# Designing a minibinder for the ribonuclease P protein component

The target is the ribonuclease P protein component from Gammaproteobacteria.

Target sequence: MNHYGFPRQVRLLSAEDYRNVFNDVTCKVSNRHILFLARESNTQQARVGLVVAKKNVRKAVERNRFKRLVRESFRLHQHTIEPLDIVVLSRLGVSDLDNQTIIKQLDNLWQRLNKRAIDNKLKSSSKPHQADHQQKVKNNG

Starting binder sequence: MSKIDEYLEIIKEASKEINPAMLDLIEVIAVRMGDELEKLIKLGKEDEEAFLERAKEVFYKYLKNVEFDGVSSEEIIEYVKKND

A model of the two together, with the target as the first chain:
Amino acid sequence: MNHYGFPRQVRLLSAEDYRNVFNDVTCKVSNRHILFLARESNTQQARVGLVVAKKNVRKAVERNRFKRLVRESFRLHQHTIEPLDIVVLSRLGVSDLDNQTIIKQLDNLWQRLNKRAIDNKLKSSSKPHQADHQQKVKNNG
Amino acid sequence: MSKIDEYLEIIKEASKEINPAMLDLIEVIAVRMGDELEKLIKLGKEDEEAFLERAKEVFYKYLKNVEFDGVSSEEIIEYVKKND
Repeated sequence: MNHYGFPRQVRLLSAEDYRNVFNDVTCKVSNRHILFLARESNTQQARVGLVVAKKNVRKAVERNRFKRLVRESFRLHQHTIEPLDIVVLSRLGVSDLDNQTIIKQLDNLWQRLNKRAIDNKLKSSSKPHQADHQQKVKNNG
Repeated sequence: MSKIDEYLEIIKEASKEINPAMLDLIEVIAVRMGDELEKLIKLGKEDEEAFLERAKEVFYKYLKNVEFDGVSSEEIIEYVKKND
């Protein structure tokens, strides 16, 4: 049984799916080689789509390698990611990186994306205005 | 300032309320526009209306060379044109 598969329900599969993310980005994280754009998903789970510019990654084998690494990394993290629709975009130079480096970058980006989504969820809740007479910070670090 | 950064600034000024995520997509596409990027920058300094018309044409031309996993680039382009 494959608990970490990549079924249709975790994929963006239509032009509308991609456009809906581009029109309503609520979370964005990136580095030099990879960009994540995301919005809140209408489903109970994260979904991912991939965007690879052929001029940035000329060889088909390299585009397929990048896509495979993204899917592999997403599969391993999908249970911890907030329910977002996520577009992963390749940037110039990504194909020069080896598999392990791309995986490390993706792992970092998932964590950063998740933190942004959680922070946004907290902000969209009305913050109670603090009436704070003696607030002590507990050091549970 | 890179030529891409200059192009993005001209788009922001000419388009006034452009979607920030659209700027990110344009940047990804613009990396390989080459001589067309320089021509667009020059046009944007001369004639805003002609710039917007030409920039749209160039955007769709290069969008054809972007792979969207699970969807053809033609479907993306047609959807974007239909739903401006």

All structures and binding outcomes here are computational predictions, and none has been measured.

## Helix 2 and the paired strand

Once glutamine in place of Ala21 and leucine in place of Glu75 are introduced into the starting binder, the predicted interaction weakens sharply. Ala21, in helix 2, rests against target Phe22 and Val25, while Glu75, in helix 5, only grazes target Ala15. The variant cannot be placed reliably on the target. Glutamine may be too large for the nonpolar patch that alanine occupies, but neither mutation is tested alone.

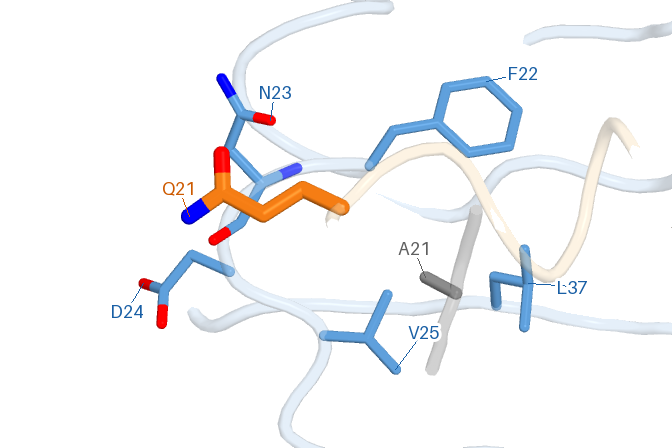
Glutamine in place of binder Ala21, with the old side chain gray, the new one orange, and target residues, including Phe22 and Val25, blue. In every panel, a dashed line is a polar contact in that particular model; some don't hold up in repeat predictions, and the text doesn't count them.

Engineered into the current lead, still the starting design, asparagine in place of Val28 and valine in place of Glu67 greatly loosen predicted binding. The backbone of Val28 hydrogen bonds to target Asn56. Glu67, on the binder's strand, pairs its backbone with target Val52, lies against Lys54, and forms salt bridges with Arg63 and Lys67. Valine cannot supply that negative charge, and no convincing complex emerges.

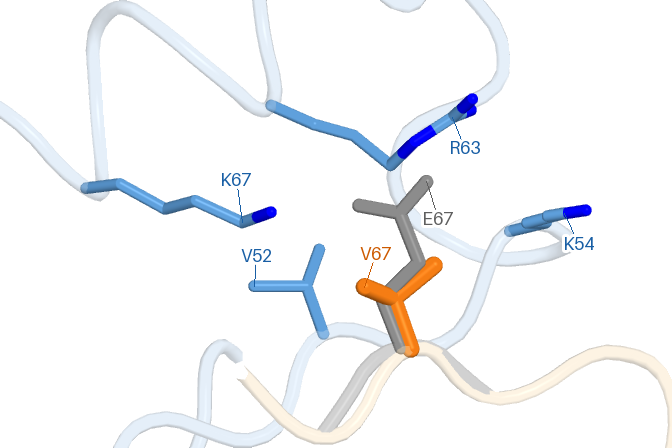
Valine in place of binder Glu67, with target Val52, Lys54, Arg63 and Lys67.

With valine in place of Glu67 as the only mutation, predicted affinity again falls steeply, and the binder has no dependable pose. This change is therefore damaging even with Val28 intact. Valine generally suits a strand and offers the same backbone groups, so the likely cause is the loss of a long acidic side chain among the target's basic residues.

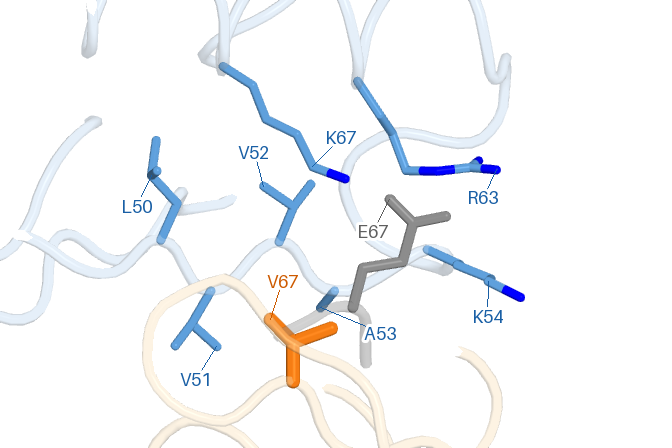
Valine in place of binder Glu67, beside target residues Leu50 through Lys54, Arg63 and Lys67.

For serine in place of Ala21 and glutamate in place of Arg32, the prediction is essentially unchanged binding. Ser21 stays against target Val25 and hydrogen bonds to the Phe22 backbone. Glu32, like the arginine, touches target Lys55 and bonds to its backbone, and it also reaches Ala53 and the Lys54 backbone. Reliance on backbone groups may explain why charge reversal is tolerated. Other contacts lapse, including that of binder Tyr62 with target Lys55, and neither mutation is kept.

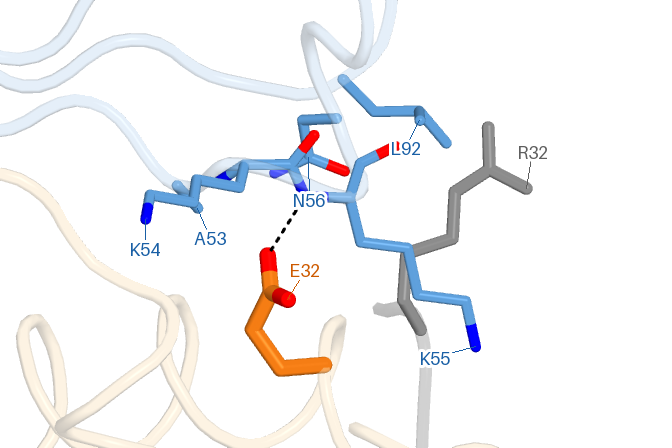
Glutamate in place of binder Arg32, with target Ala53, Lys54, Lys55 and Asn56.

Once leucine in place of Val31 and glutamate in place of Asn65 are introduced, the modelled interaction weakens. Val31 sits against target Leu92, whereas Leu31 finds no lasting partner. Glu65, in helix 4, retains the backbone hydrogen bond to target Lys54 and adds packing against that residue. Binder Ile76 also loses touch with target Tyr18. The missing nonpolar contacts are a plausible cause, though this variant cannot separate the mutations.

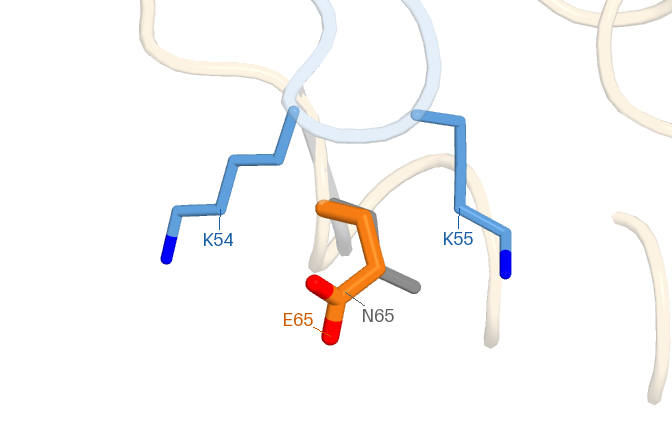
Glutamate in place of binder Asn65, with target Lys54 and Lys55.

Engineered into the current lead, phenylalanine in place of Leu25 and asparagine in place of Arg32 tighten predicted binding. Leu25 touches target Phe22, and the larger aromatic ring keeps that contact while reaching target Arg19. Asn32 trades the arginine's hold on target Lys55 for packing against Ala53 and a hydrogen bond to Asn56. Binder Tyr79 also gains a hydrogen bond to target Arg19, although some packing is lost elsewhere. Either mutation could be responsible, and both pass into the new lead.

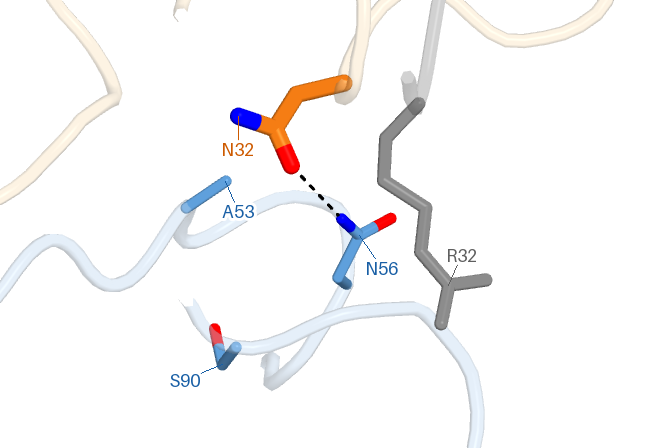
Asparagine in place of binder Arg32, with target Ala53, Asn56 and Ser90.

## The amino terminus and the loop after the strand

Following the introduction of aspartate in place of Ser2, predicted affinity stays about level with the current lead. Neither side chain makes a persistent contact with the target, so an extra charge here probably matters little. Binder Phe25 picks up a contact with target Tyr18 without evident benefit, and the lead keeps Ser2.

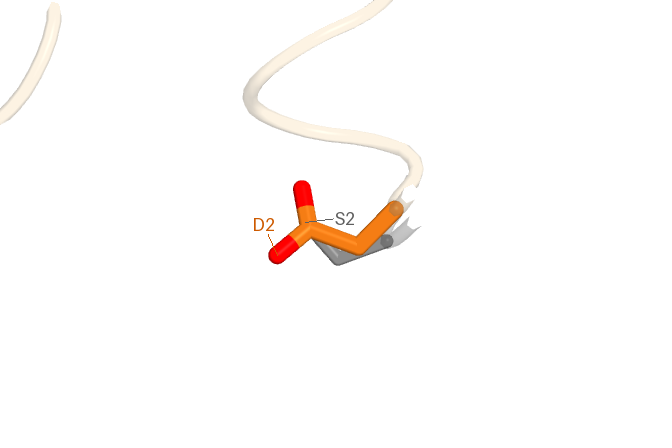
Aspartate in place of binder Ser2, with no target residue near enough to show.

With phenylalanine in place of Asp69, the prediction is much weaker binding. Asp69 forms salt bridges with target Arg11 and Arg71, while its backbone hydrogen bonds to target Tyr18 and to the backbone of Leu50. The variant has no reliable bound arrangement. A bulky, uncharged ring cannot pair electrostatically with the arginines as aspartate does, and it may also displace the loop's backbone.

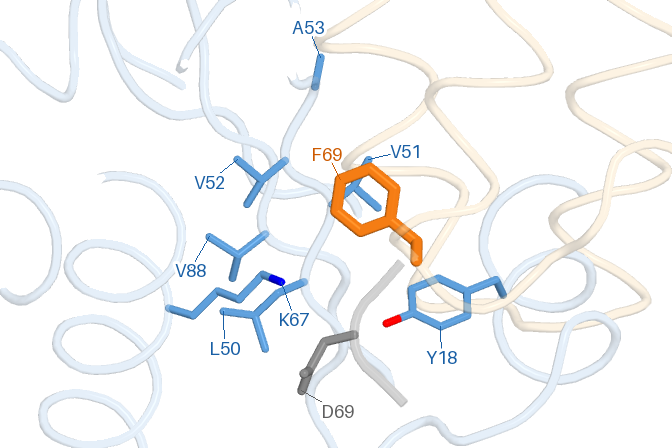
Phenylalanine in place of binder Asp69, with target residues including Tyr18, Leu50 and Lys67.

## The surfaces around target Phe22, Tyr18 and Lys54

Once leucine in place of Phe25 and leucine in place of Asn32 are introduced, the predicted interaction weakens greatly, leaving no trustworthy pose. The first mutation removes the ring facing target Arg19 and Phe22, but it merely restores a residue that the starting design accommodates. Suspicion therefore falls on Leu32, whose side chain cannot reproduce asparagine's hydrogen bond to target Asn56, although its effect is not isolated.

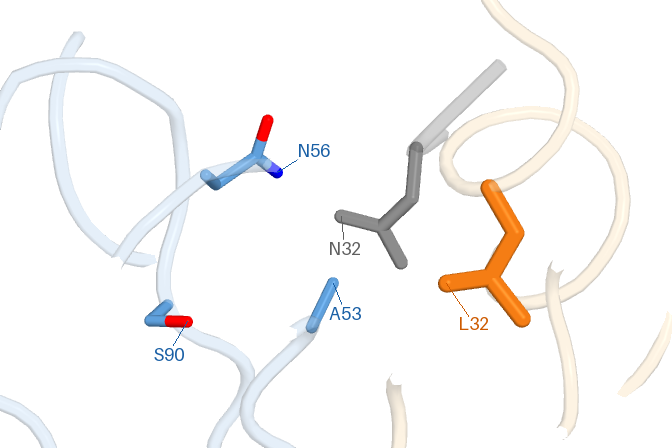
Leucine in place of binder Asn32, with target Ala53, Asn56 and Ser90.

Built into the current lead, phenylalanine in place of Val71 severely loosens computed binding. Val71 nestles against target Leu13, Ser14 and Tyr18, and with phenylalanine the binder finds no clear placement. Both side chains are hydrophobic, so the difficulty is probably one of size and shape, with too little room for a ring.

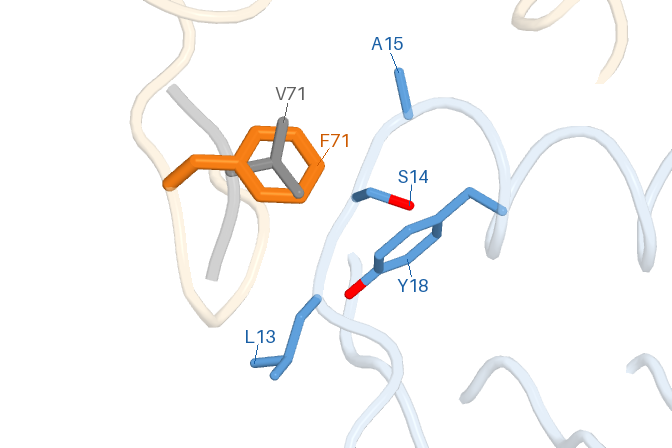
Phenylalanine in place of binder Val71, with target Leu13, Ser14, Ala15 and Tyr18.

Predicted affinity with glutamate in place of Phe68 drops far below that of the current lead. Phe68 projects from the strand onto target Tyr18, Phe22 and Val51, while the variant yields no credible complex. Glutamate would both remove aromatic packing and bring a charge into a largely nonpolar site. Although the neighbouring binder positions carry acids, this one faces a different kind of surface.

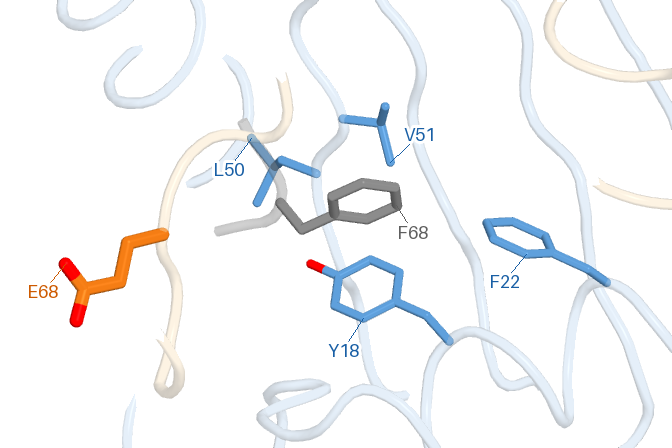
Glutamate in place of binder Phe68, with target Tyr18, Phe22, Leu50 and Val51.

For glutamate in place of Asn65, now on its own, the prediction is stronger binding, and this variant becomes the current lead. The backbone hydrogen bond to target Lys54 persists. Binder Asn32 gains a bond to the target Lys55 backbone, while binder Tyr79 loses its bond to target Arg19. A negative charge near the target lysines may help, although no salt bridge appears. The result also points to Leu31 as the liability in the earlier pairing, with the caveat that positions 25 and 32 have since changed.

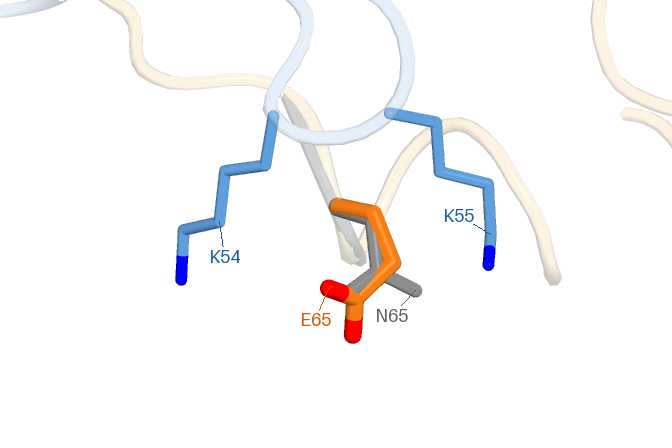
Glutamate in place of binder Asn65, beside target Lys54 and Lys55.

## Helix 2 and the rim of the interface

Once aspartate in place of Asn19 and glutamine in place of Asp84 are introduced, the modelled interaction weakens markedly. Asn19 only brushes target Phe22 and Asn23, Asp84 has no regular partner, and neither replacement holds a contact. Yet the binder shifts, losing the links from its Val28, Val31 and Asn32 to target Asn56, Leu92 and the Lys55 backbone, respectively. Contacts at the mutated positions do not explain this movement.

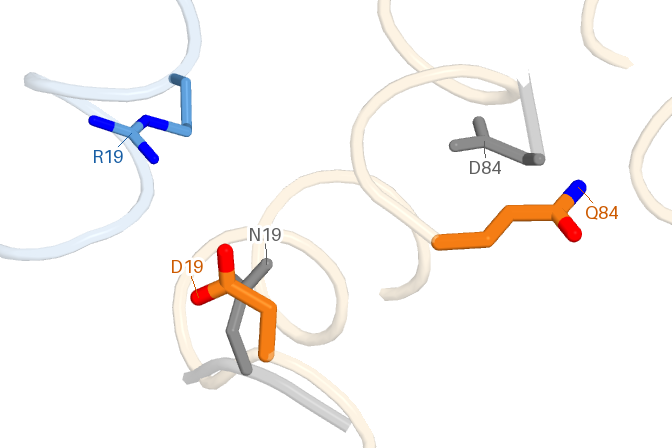
Aspartate in place of binder Asn19 and glutamine in place of binder Asp84, with target Arg19.

Engineered into the current lead, tryptophan in place of Asn32 and tyrosine in place of Glu75 greatly loosen predicted binding. Trp32 still hydrogen bonds to target Asn56, but leaves Lys55 for Val51, Ala53, Leu89 and the Ser90 backbone. Tyr75 lacks even the glutamate's faint contact with target Ala15. The binder moves, and its Asp24 loses a salt bridge to target Lys28. The large indole may gain its contacts at the expense of the overall fit, though a role for Tyr75 cannot be excluded.

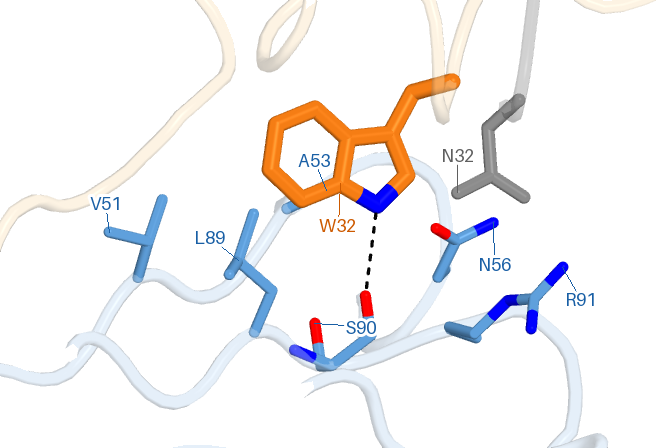
Tryptophan in place of binder Asn32, with target Val51, Ala53, Asn56, Leu89 and Ser90.

With lysine in place of Pro20, predicted affinity decreases sharply relative to the current lead. Pro20 has no sustained target contact, and lysine only skims target Arg19 and Asn23. In the shifted complex, binder Asp24 pairs with target Arg19 instead of Lys28, while binder Ala21 and Met22 leave target Val25 and Phe22, respectively. Proline may help define the start of helix 2, and a positive charge may be unwelcome beside this basic target.

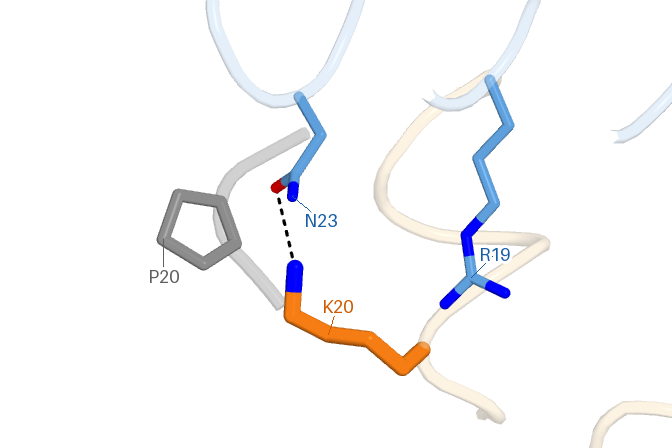
Lysine in place of binder Pro20, with target Arg19 and Asn23.

For lysine in place of Ser15, the prediction is weaker binding. Neither residue at this loop position touches the target consistently, but a similar rearrangement follows: binder Asp24 switches from target Lys28 to Arg19, and binder Ala21 and Met22 lose the same packing. Direct contacts offer no explanation, though added positive charge or an altered loop could contribute.

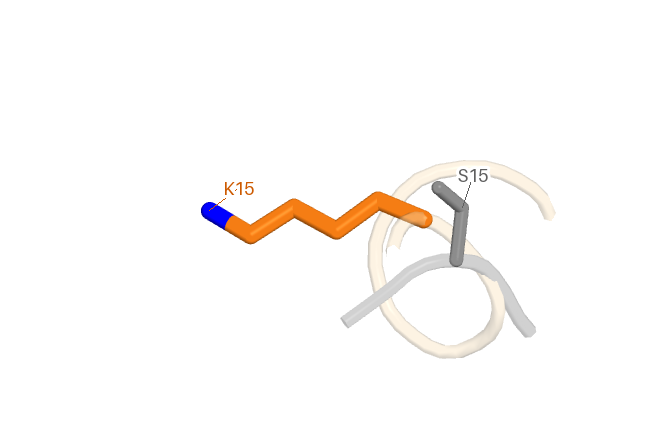
Lysine in place of binder Ser15, with no target residue near enough to show.

## The interface as a whole

The best design overall carries phenylalanine in place of Leu25, asparagine in place of Arg32 and glutamate in place of Asn65. It is predicted to bind far better than the starting design, and its interface is modelled with confidence.

Final binder sequence: MSKIDEYLEIIKEASKEINPAMLDFIEVIAVNMGDELEKLIKLGKEDEEAFLERAKEVFYKYLKEVEFDGVSSEEIIEYVKKND

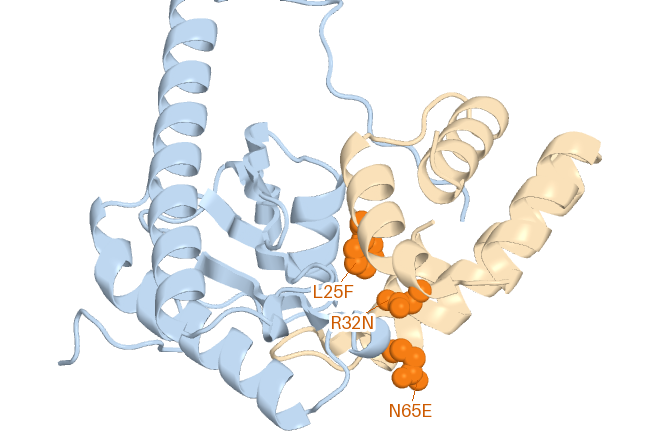
The final complex, with the target pale blue, the binder pale orange, and side chains that differ from the start as orange spheres.

The predictions favor a binder whose strand and adjoining residues pair with the target backbone at Leu50, Val52 and Lys54. Along this stretch, binder Glu67 supplies an acid for target Arg63 and Lys67, Phe68 an aromatic ring for target Tyr18 and Val51, and Asp69 an acid for target Arg11 and Arg71. Binder Val71 adds a compact hydrophobic group against target Leu13, Ser14, Ala15 and Tyr18. The single replacement tried at each of these positions severely reduces predicted binding, while glutamate at binder position 65 improves it.

On helix 2, the favored pattern is a small residue at 21, aspartate at 24 facing target Lys28, and valine at 31 against target Leu92. Phenylalanine at 25, which finally rests on target Phe22 and Leu89, is favored jointly with asparagine at 32, which hydrogen bonds to target Lys55 and Asn56.

The predictions argue against removing the acids at binder positions 67 and 69, putting an acid at 68, or adding a ring at 71. Paired mutations suggest, less firmly, avoiding leucine or tryptophan at 32. Ser15 and Pro20 are best retained despite having no steady contacts of their own, since lysine at either position shifts the modelled complex and weakens predicted binding.